Q: A tyrosine sits in a loop just past a helix on this target, an HhH-GPD domain-containing protein from Candidatus Bathyarchaeota. What does a nanobody need to bind the surface around it?

The target is: MKARKKPNEALDRILSIYPRRWTPNREDPFKALIRTILSQNTNWRNEDKAYRRLEEAISVTPNTISAASFTDIADAIHPAGMYNQRSTIIKEVTKKVLALYDGDLTQVLSKPYPEAREELMKLPGVGKKTADVVLLFNAGKLVLPVDRHIARISKRLGLVPSNADYDTIRLTIEGGTAPENYMDAHIKLIQFGRDVCRAIKPRCGICPISDLCSFPTEAVRNKKSPNETESSLKRRKRAE

The starting nanobody is: EVQLVESGGGLVQAGGSLRLSCVASGITVEDAFLAWYRQPPGNERDWVATIWGDFTNYADSVKGRFTVSRDNAKNTLYLQMNSLEPEDTATYYCWDLPNDIWGQGTLVTVSS

A model of the two together, with the target as the first chain:
């Protein structure tokens, strides 16, 4: 059986770029859930701004969010974008948290990982990634959430097939990362995806793992150099 | 706090040479992931060169003419620019990738 490139080498290099260590977020689980919903497809500055505006205007608790008007929530979270849709999700999540857990998410977060994730995913707008973020950063579960940046990096590197699903990517990255580094890996892979391995115009020139990456090699192979001799080009085409 | 200060820019004739400096504080240049970028007048910032540990790489337009290096004792990043062309005219910036910190820039003007 041929092994894929070992994920730990590529991941270790990426993590080494960013020397800072992540520390656990000890904030209230409901606040963390709302913040995580706001982070969907949003940069950290806009997420932080939206969350702080919401906290200042309304306070972020199950009771205060439940009581707040849709308009006040939407205005507060405007910097995060998709603010009408997200305001609806926030109100519906809050109703469910009150109805199912009496406003106390610690009941859910204390369960073993498979059950805790399934319970969180019953909440509107909470998919696998959002649930896993809360479970890792607030509940200390050993799960490495897969953001769209992490998925893109994993696929471009050739760590997973291009059509790999969420859990295939998650298990692959977890297998290449020491569990004590899951928080750092999540944050640093996202930073790498924003800074270097961007969705549009990736900065492959500054990428220190290009030697382990199929993506720029495939792109270079599809372009002929003007300096290649005619005979060497014919040999390569025949060998293909 | 991380700070980067570029210097060494100026006016130079085509074919000439300049060495740019980027003095760092708040990080150790030996361990840092650093890059040189340049911004031609009225254009976007373009990548020039990168250094991190033993890794170096250069934009195609500067390969063989520019060399990135560092002096760990002075905590300074350098860009040696040789065989300068008018197209090299730009403001040159050093960048600390992990902290997303840029210096103020130093202007290089290459006259024909």
């Amino acid at each position: 059986m041929k092994a894929r490139k070992k994920p730990n080498e590529a991941l270790d290099r990426i993590l080494s770029i960013y020397p800072r260590r992540w520390t656990p977020n000890r904030e209230d689980p409901f606040k963390a859930l709302i913040r995580t919903i706001l982070s969907q497809n949003t940069n950290w500055r806009n997420e932080d701004k939206a969350y702080r505006r919401l906290e200042e205007a309304i306070s972020v608790t199950p009771n205060t969010i439940s009581a707040a008007s849709f308009t006040d929530i939407a205005d507060a979270i405007h910097p995060a974008g998709m603010y009408n849709q997200r305001s609806t999700i926030i109100k519906e999540v809050t109703k469910k948290v009150l109805a199912l857990y009496d406003g106390d998410l610690t009941q859910v977060l204390s369960k073993p990982y498979p059950e805790a994730r399934e319970e969180l995913m019953k909440l509107p707008g909470v998919g696998k990634k959002t649930a896993d973020v809360v479970l890792l950063f607030n509940a200390g579960k050993l799960v490495l959430p897969v953001d769209r940046h992490i998925a893109r990096i994993s696929k471009r590197l050739g760590l997973v097939p291009s059509n790999a699903d969420y859990d295939t990517i998650r298990l692959t990255i977890e297998g290449g990362t020491a569990p004590e580094n899951y928080m750092d890996a999540h944050i640093k892979l996202i930073q790498f995806g924003r800074d270097v391995c961007r969705a549009i115009k990736p900065r492959c020139g500054i990428c220190p793992i290009s030697d382990l990456c199929s993506f720029p090699t495939e792109a270079v192979r599809n372009k002929k150099s003007p300096n290649e001799t005619e005979s060497s080009l014919k040999r390569r085409k025949r060998a293909e | 706090e991380v700070q980067l200060v570029e210097s060494g820019g100026g006016l130079v004739q085509a074919g000439g040479s300049l060495r740019l400096s980027c003095v760092a504080s708040g990080i150790t240049v030996e361990d840092a992931f650093l890059a040189w970028y340049r911004q031609p007048p009225g254009n976007e910032r373009d990548w020039v060169a990168t250094i991190w540990g033993d890794f170096t790489n250069y934009a195609d337009s500067v390969k063989g003419r520019f060399t990135v290096s560092r002096d760990n004792a002075k905590n300074t990043l350098y860009l040696q620019m040789n065989s300068l062309e008018p197209e090299d005219t730009a403001t040159y910036y050093c960048w600390d990738l992990p902290n997303d910190i840029w210096g103020q820039g130093t202007l290089v003007t290459v006259s024909s």

A: Every structure and outcome here is a computational prediction, and none comes from an assay. The starting design has no reliable placement on the target. Each step makes substitutions in the incumbent, the best binder so far. Numbering runs sequentially along each chain, without an antibody scheme.

Q: What comes of F55V in CDR2 together with L97A in CDR3?

A: The pair comes out behind the start in the prediction. Both substitutions shrink hydrophobic side chains, but neither design docks convincingly, so contacts cannot explain the result.

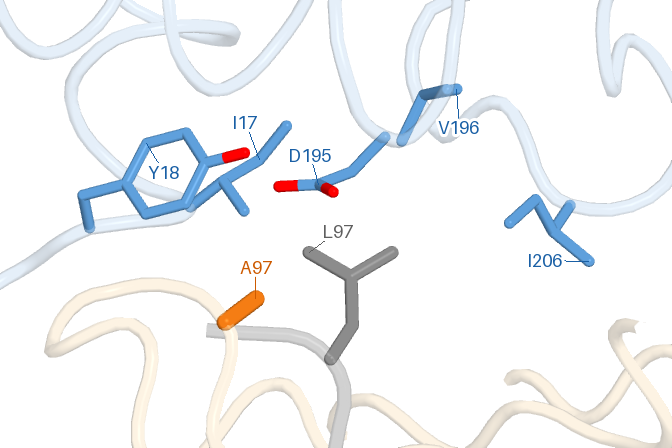
L97A, with the old side chain gray, the new one orange, and target residues Ile17, Tyr18, Asp195, Val196 and Ile206 blue. Dashes in these pictures mark polar contacts in a single prediction; the description keeps to bonds found in a majority of the models.

Q: And F55N alone?

A: It also falls behind. A small amide replaces an aromatic ring, again without a dependable pose to interpret.

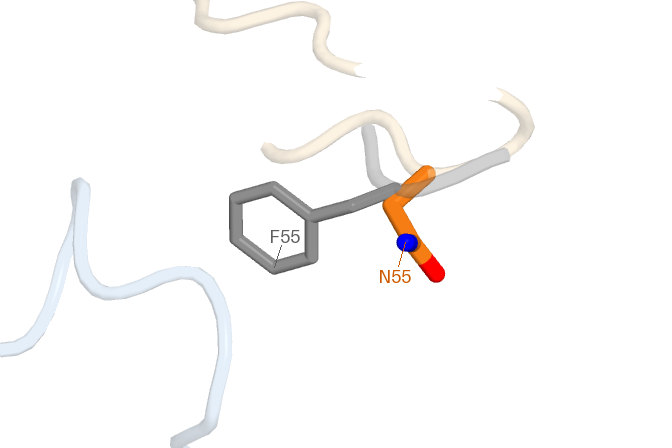
F55N, with the old binder laid onto the new pose and no target residue near enough to draw.

Q: How does W52F in CDR2 fare?

A: It comes out ahead and becomes the incumbent. The binder now has a credible pose, with Phe52 against the target's Ser16, Ile17 and Pro208. A single ring may fit this largely nonpolar patch better than tryptophan's two.

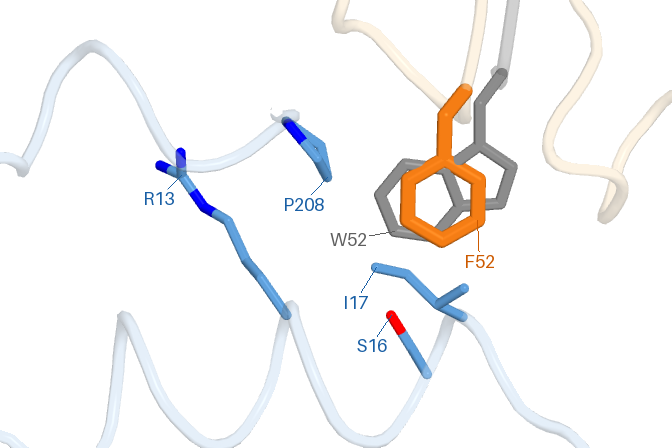
W52F beside target residues Arg13, Ser16, Ile17 and Pro208.

Q: With Phe52 in place, what about P98I in CDR3?

A: The prediction puts it far behind. The binder's Pro98 rests on the target's Ile17 and Tyr18, whereas the variant has no settled placement. Proline's rigidity may help support this version of the loop.

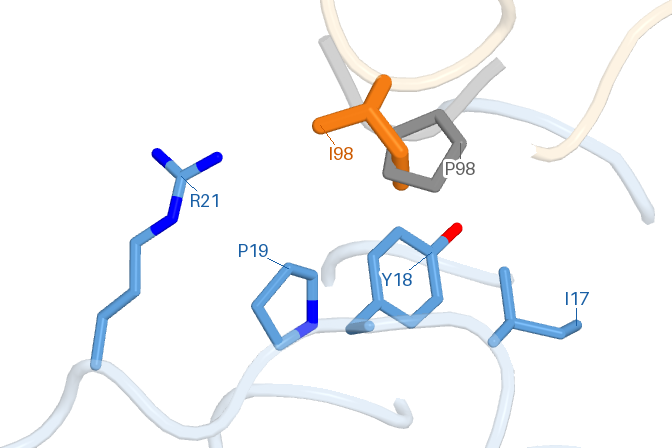
P98I near target residues Ile17, Tyr18, Pro19 and Arg21.

Q: What happens next door with L97F?

A: That step lands far behind too. The binder's Leu97 touches the target's Tyr18, and with phenylalanine the pose becomes uncertain. Perhaps the loop, as it stands, cannot accommodate the ring.

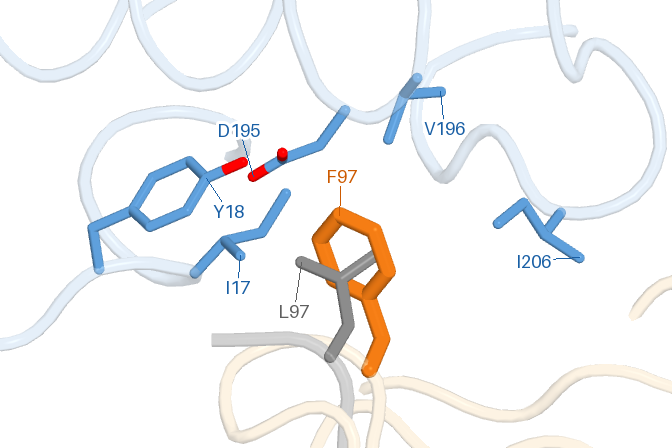
L97F with target residues Ile17, Tyr18, Asp195, Val196 and Ile206.

Q: And F33Y in CDR1?

A: It trails by a wide margin. The binder's Phe33 lies against the target's Ile17, Ile206 and Pro208, while the tyrosine variant has no clear placement. The added hydroxyl is plausibly costly to bury among these nonpolar residues.

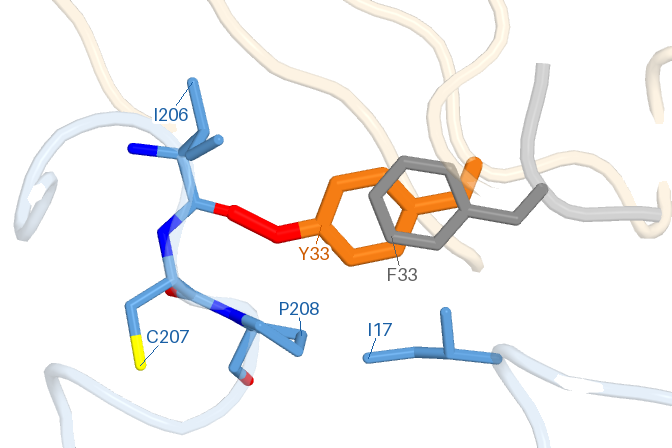
F33Y beside target residues Ile17, Ile206, Cys207 and Pro208.

Q: What does N57G in CDR2 do?

A: It comes out far behind. The binder's Asn57 hydrogen-bonds to the backbone of the target's Gly205. Glycine removes the amide and adds flexibility, either of which could explain why a reliable pose disappears.

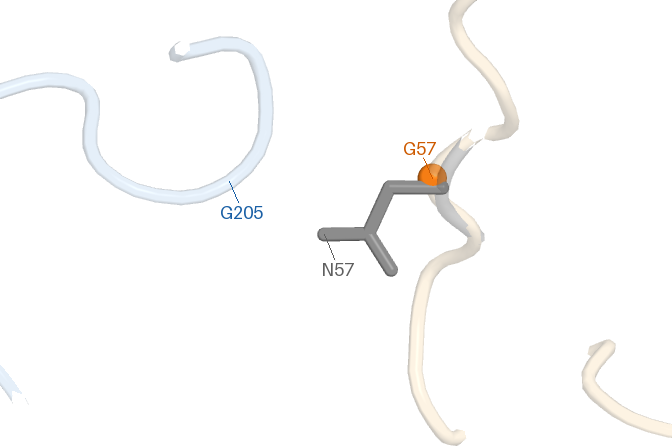
N57G laid onto the earlier design's pose, near target residue Gly205.

Q: How about T50L, also in CDR2?

A: This too falls far behind. The binder's Thr50 sits against the target's Ile206, and the variant no longer docks convincingly. Leucine is larger and lacks a hydroxyl, so crowding or lost polarity may be responsible.

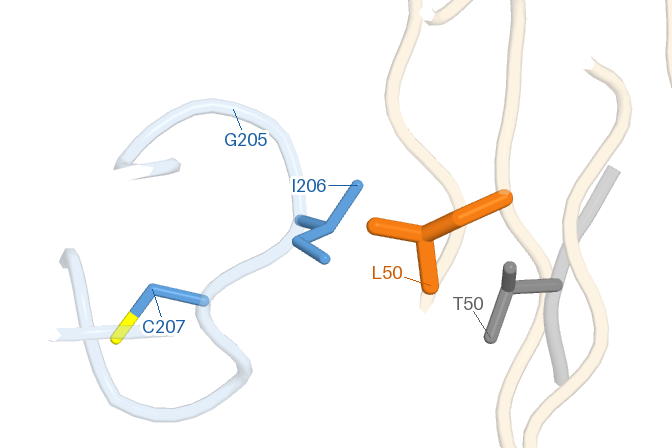
T50L beside target residues Gly205, Ile206 and Cys207.

Q: What about F55V by itself on this incumbent?

A: It ends up far behind in the prediction. The binder's Phe55 spans the target's Ile206, Cys207 and Pro208. Valine is probably too short to cover that stretch, and no dependable pose remains.

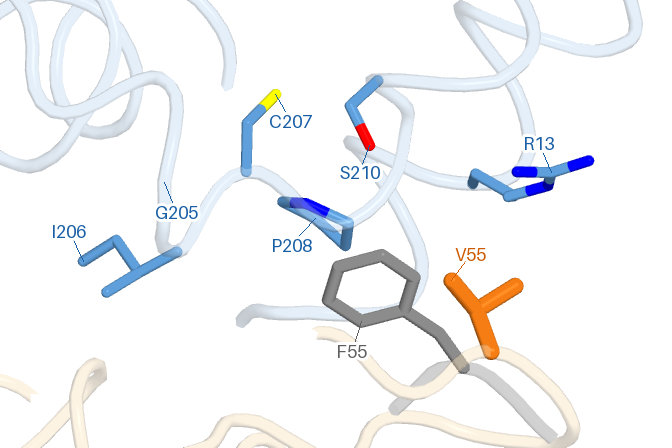
F55V with target residues including Ile206, Cys207 and Pro208.

Q: What if L97F and P98L are made together?

A: The pair comes out ahead, and both are carried forward. The pose shifts. Where the binder's Leu97 meets only the target's Tyr18, Phe97 also reaches Ile17, Asp195 and Val196. Binder position 98 keeps the target's Tyr18 and trades Ile17 for Pro19. Elsewhere, the binder's Phe52 gains the target's Arg13, its Phe55 exchanges target Ile206 for Asp211, and its Asn57 loses the bond to target Gly205.

Since L97F alone falls far behind, its value depends on its neighbor. Replacing proline may free the loop to seat the ring.

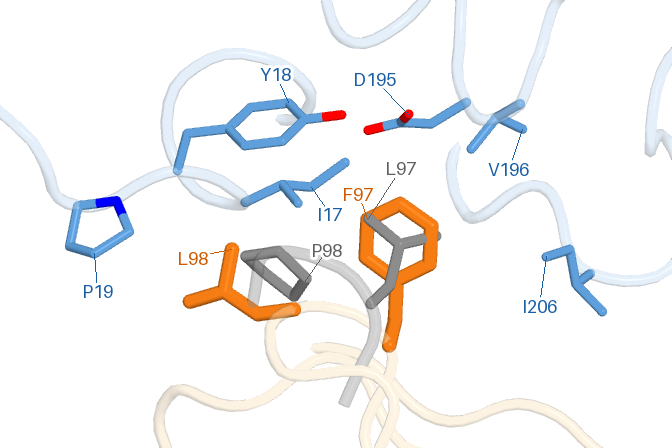
L97F and P98L with target residues Ile17, Tyr18, Pro19, Asp195, Val196 and Ile206.

Q: From there, how do T50L and F97I do?

A: Together they drop far behind. In the incumbent, Thr50 only grazes the target's Gly205 and Ile206, while Phe97 covers the patch around the target's Tyr18. The variant cannot be placed reliably. Losing the ring may matter, but T50L is already harmful in an earlier step, so the blame cannot be divided.

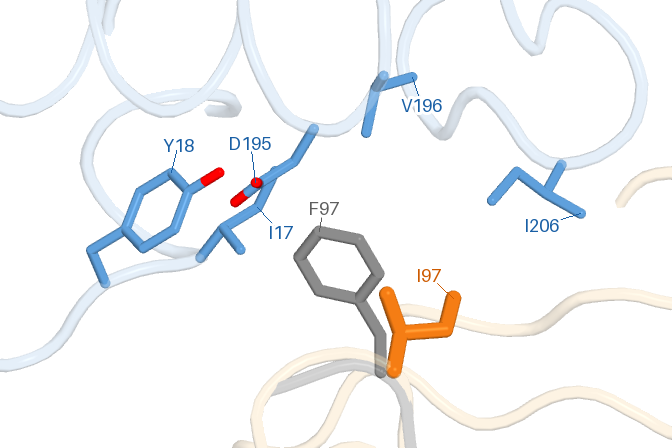
F97I laid onto the earlier design's pose, with target residues Ile17, Tyr18, Asp195, Val196 and Ile206.

Q: And F52W, restoring the original residue?

A: The reversal comes out far behind. The binder's Phe52 contacts the target's Arg13, Ser16, Ile17 and Pro208, and tryptophan again leaves the pose unresolved. This supports the inference that the larger ring fits poorly.

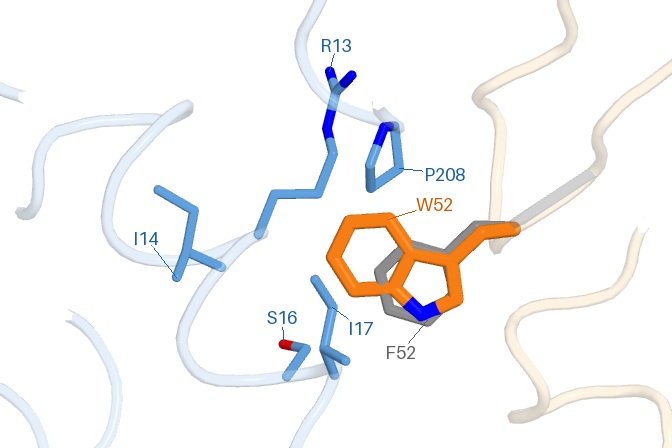
F52W laid onto the earlier design's pose, with target residues including Arg13, Ser16, Ile17 and Pro208.

Q: What does F33L in CDR1 bring?

A: It moves ahead in the prediction, giving a new incumbent. The binder's Leu33 keeps the target's Ile17 and Pro208 but gives up Ile206. As the pose shifts, the binder's Thr50 and Asn57 both hydrogen-bond to the backbone of target Gly205, and its Trp95 meets target Arg203. The binder's framework Trp47 leaves target Ile206, and its Phe52 leaves target Arg13. A smaller, still nonpolar side chain may let CDR2 settle against the target's backbone.

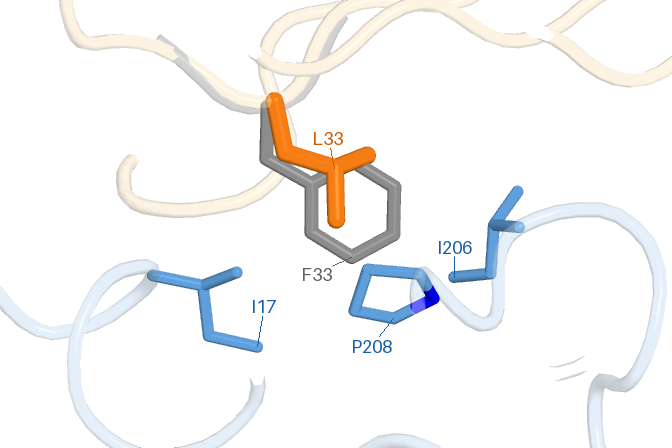
F33L, with the old binder laid onto the new pose, beside target residues Ile17, Ile206 and Pro208.

Q: How about A35G in CDR1 with N57H in CDR2?

A: That combination falls far behind. The incumbent's Ala35 just brushes the target's Ile206, and its Asn57 bonds to the backbone of target Gly205; the variant has no trustworthy pose. Histidine may miss that bond, or glycine may loosen the fold, but this step separates neither effect.

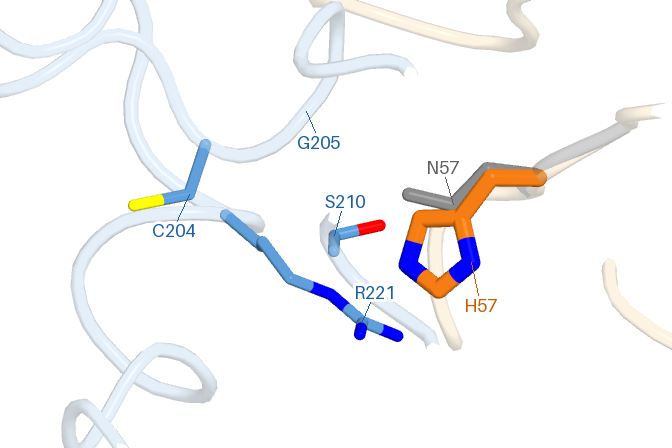
N57H laid onto the earlier design's pose, with target residues Cys204, Gly205, Ser210 and Arg221.

Q: What is the result of F55Q?

A: It comes out behind. The binder's Phe55 presses against the target's Cys207, Pro208 and Asp211, whereas Gln55 only skims target Arg13, Pro208, Ser210 and Asp211. In the shifted pose, the binder's Asn57 gains hydrogen bonds to the target's Ser210 and Cys207 backbone, but its Leu33 loses target Pro208 and its Leu98 loses target Tyr18. The new bonds apparently do not repay the lost packing.

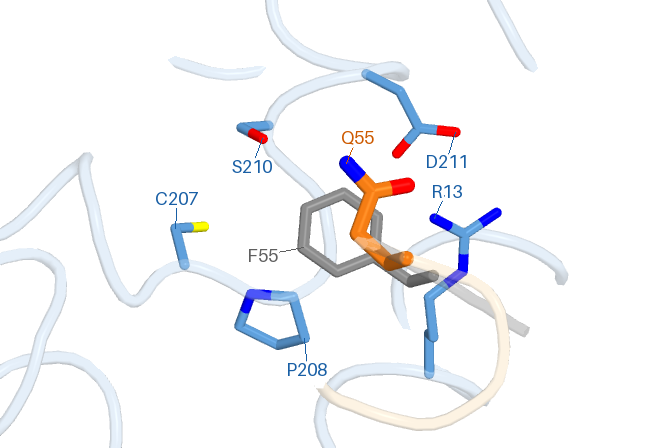
F55Q beside target residues Arg13, Cys207, Pro208, Ser210 and Asp211.

Q: And L98I in CDR3?

A: It comes out about level, so the incumbent stays. Although the pose shifts, the binder's Ile98 touches the target's Tyr18 and Pro19 as leucine does. Beside Phe97 either isomer seems adequate, which suggests that the earlier P98I result depends on the surrounding sequence.

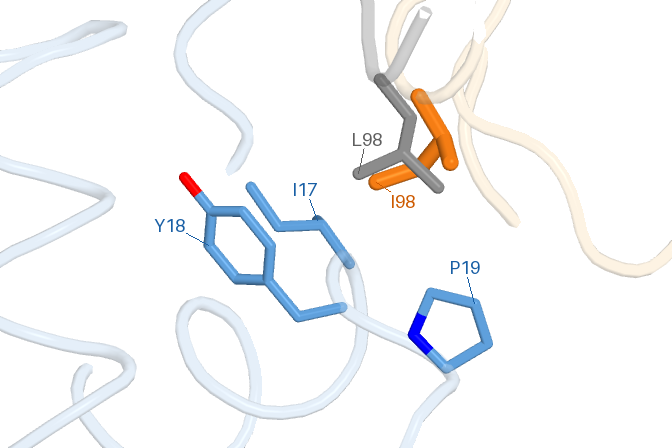
L98I near target residues Ile17, Tyr18 and Pro19.

Q: Which design is best overall?

A: The one carrying F33L, W52F, L97F and P98L. It comes out far ahead of the start in the prediction, and its interface is modelled with moderate confidence.

Its sequence is: EVQLVESGGGLVQAGGSLRLSCVASGITVEDALLAWYRQPPGNERDWVATIFGDFTNYADSVKGRFTVSRDNAKNTLYLQMNSLEPEDTATYYCWDFLNDIWGQGTLVTVSS

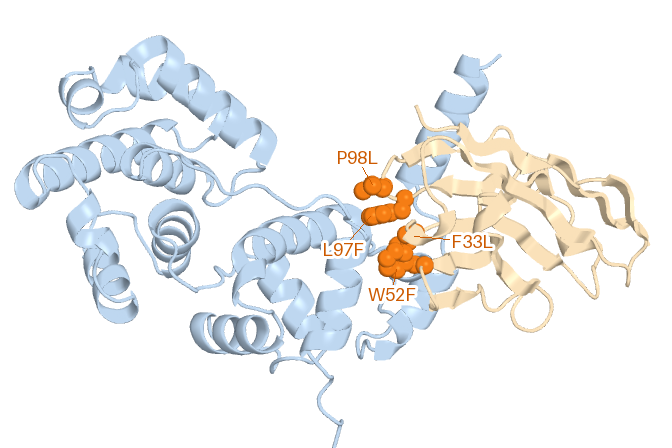
The whole final complex, with the target pale blue, the binder pale orange, and side chains that differ from the start as orange spheres.

Q: So what does this target want from a binder?

A: The predictions favor well-sized hydrophobic side chains over the target's Ile17, Tyr18, Ile206 and Pro208. On the binder, that means leucine at 33 and phenylalanine at 52, 55 and 97, with Phe97 accompanied by leucine or isoleucine at 98. They also favor the binder's small polar Thr50 and Asn57, which bond to the backbone of the target's Gly205. The binder's Trp47 and Trp95 add packing, though no step varies them.

The binder choices to avoid, by the same predictions, are tyrosine at 33, leucine at 50, tryptophan at 52, small or polar replacements at 55, and glycine at 57. Positions 97 and 98 are best judged together, since Phe97 is disfavored beside proline and favored beside leucine.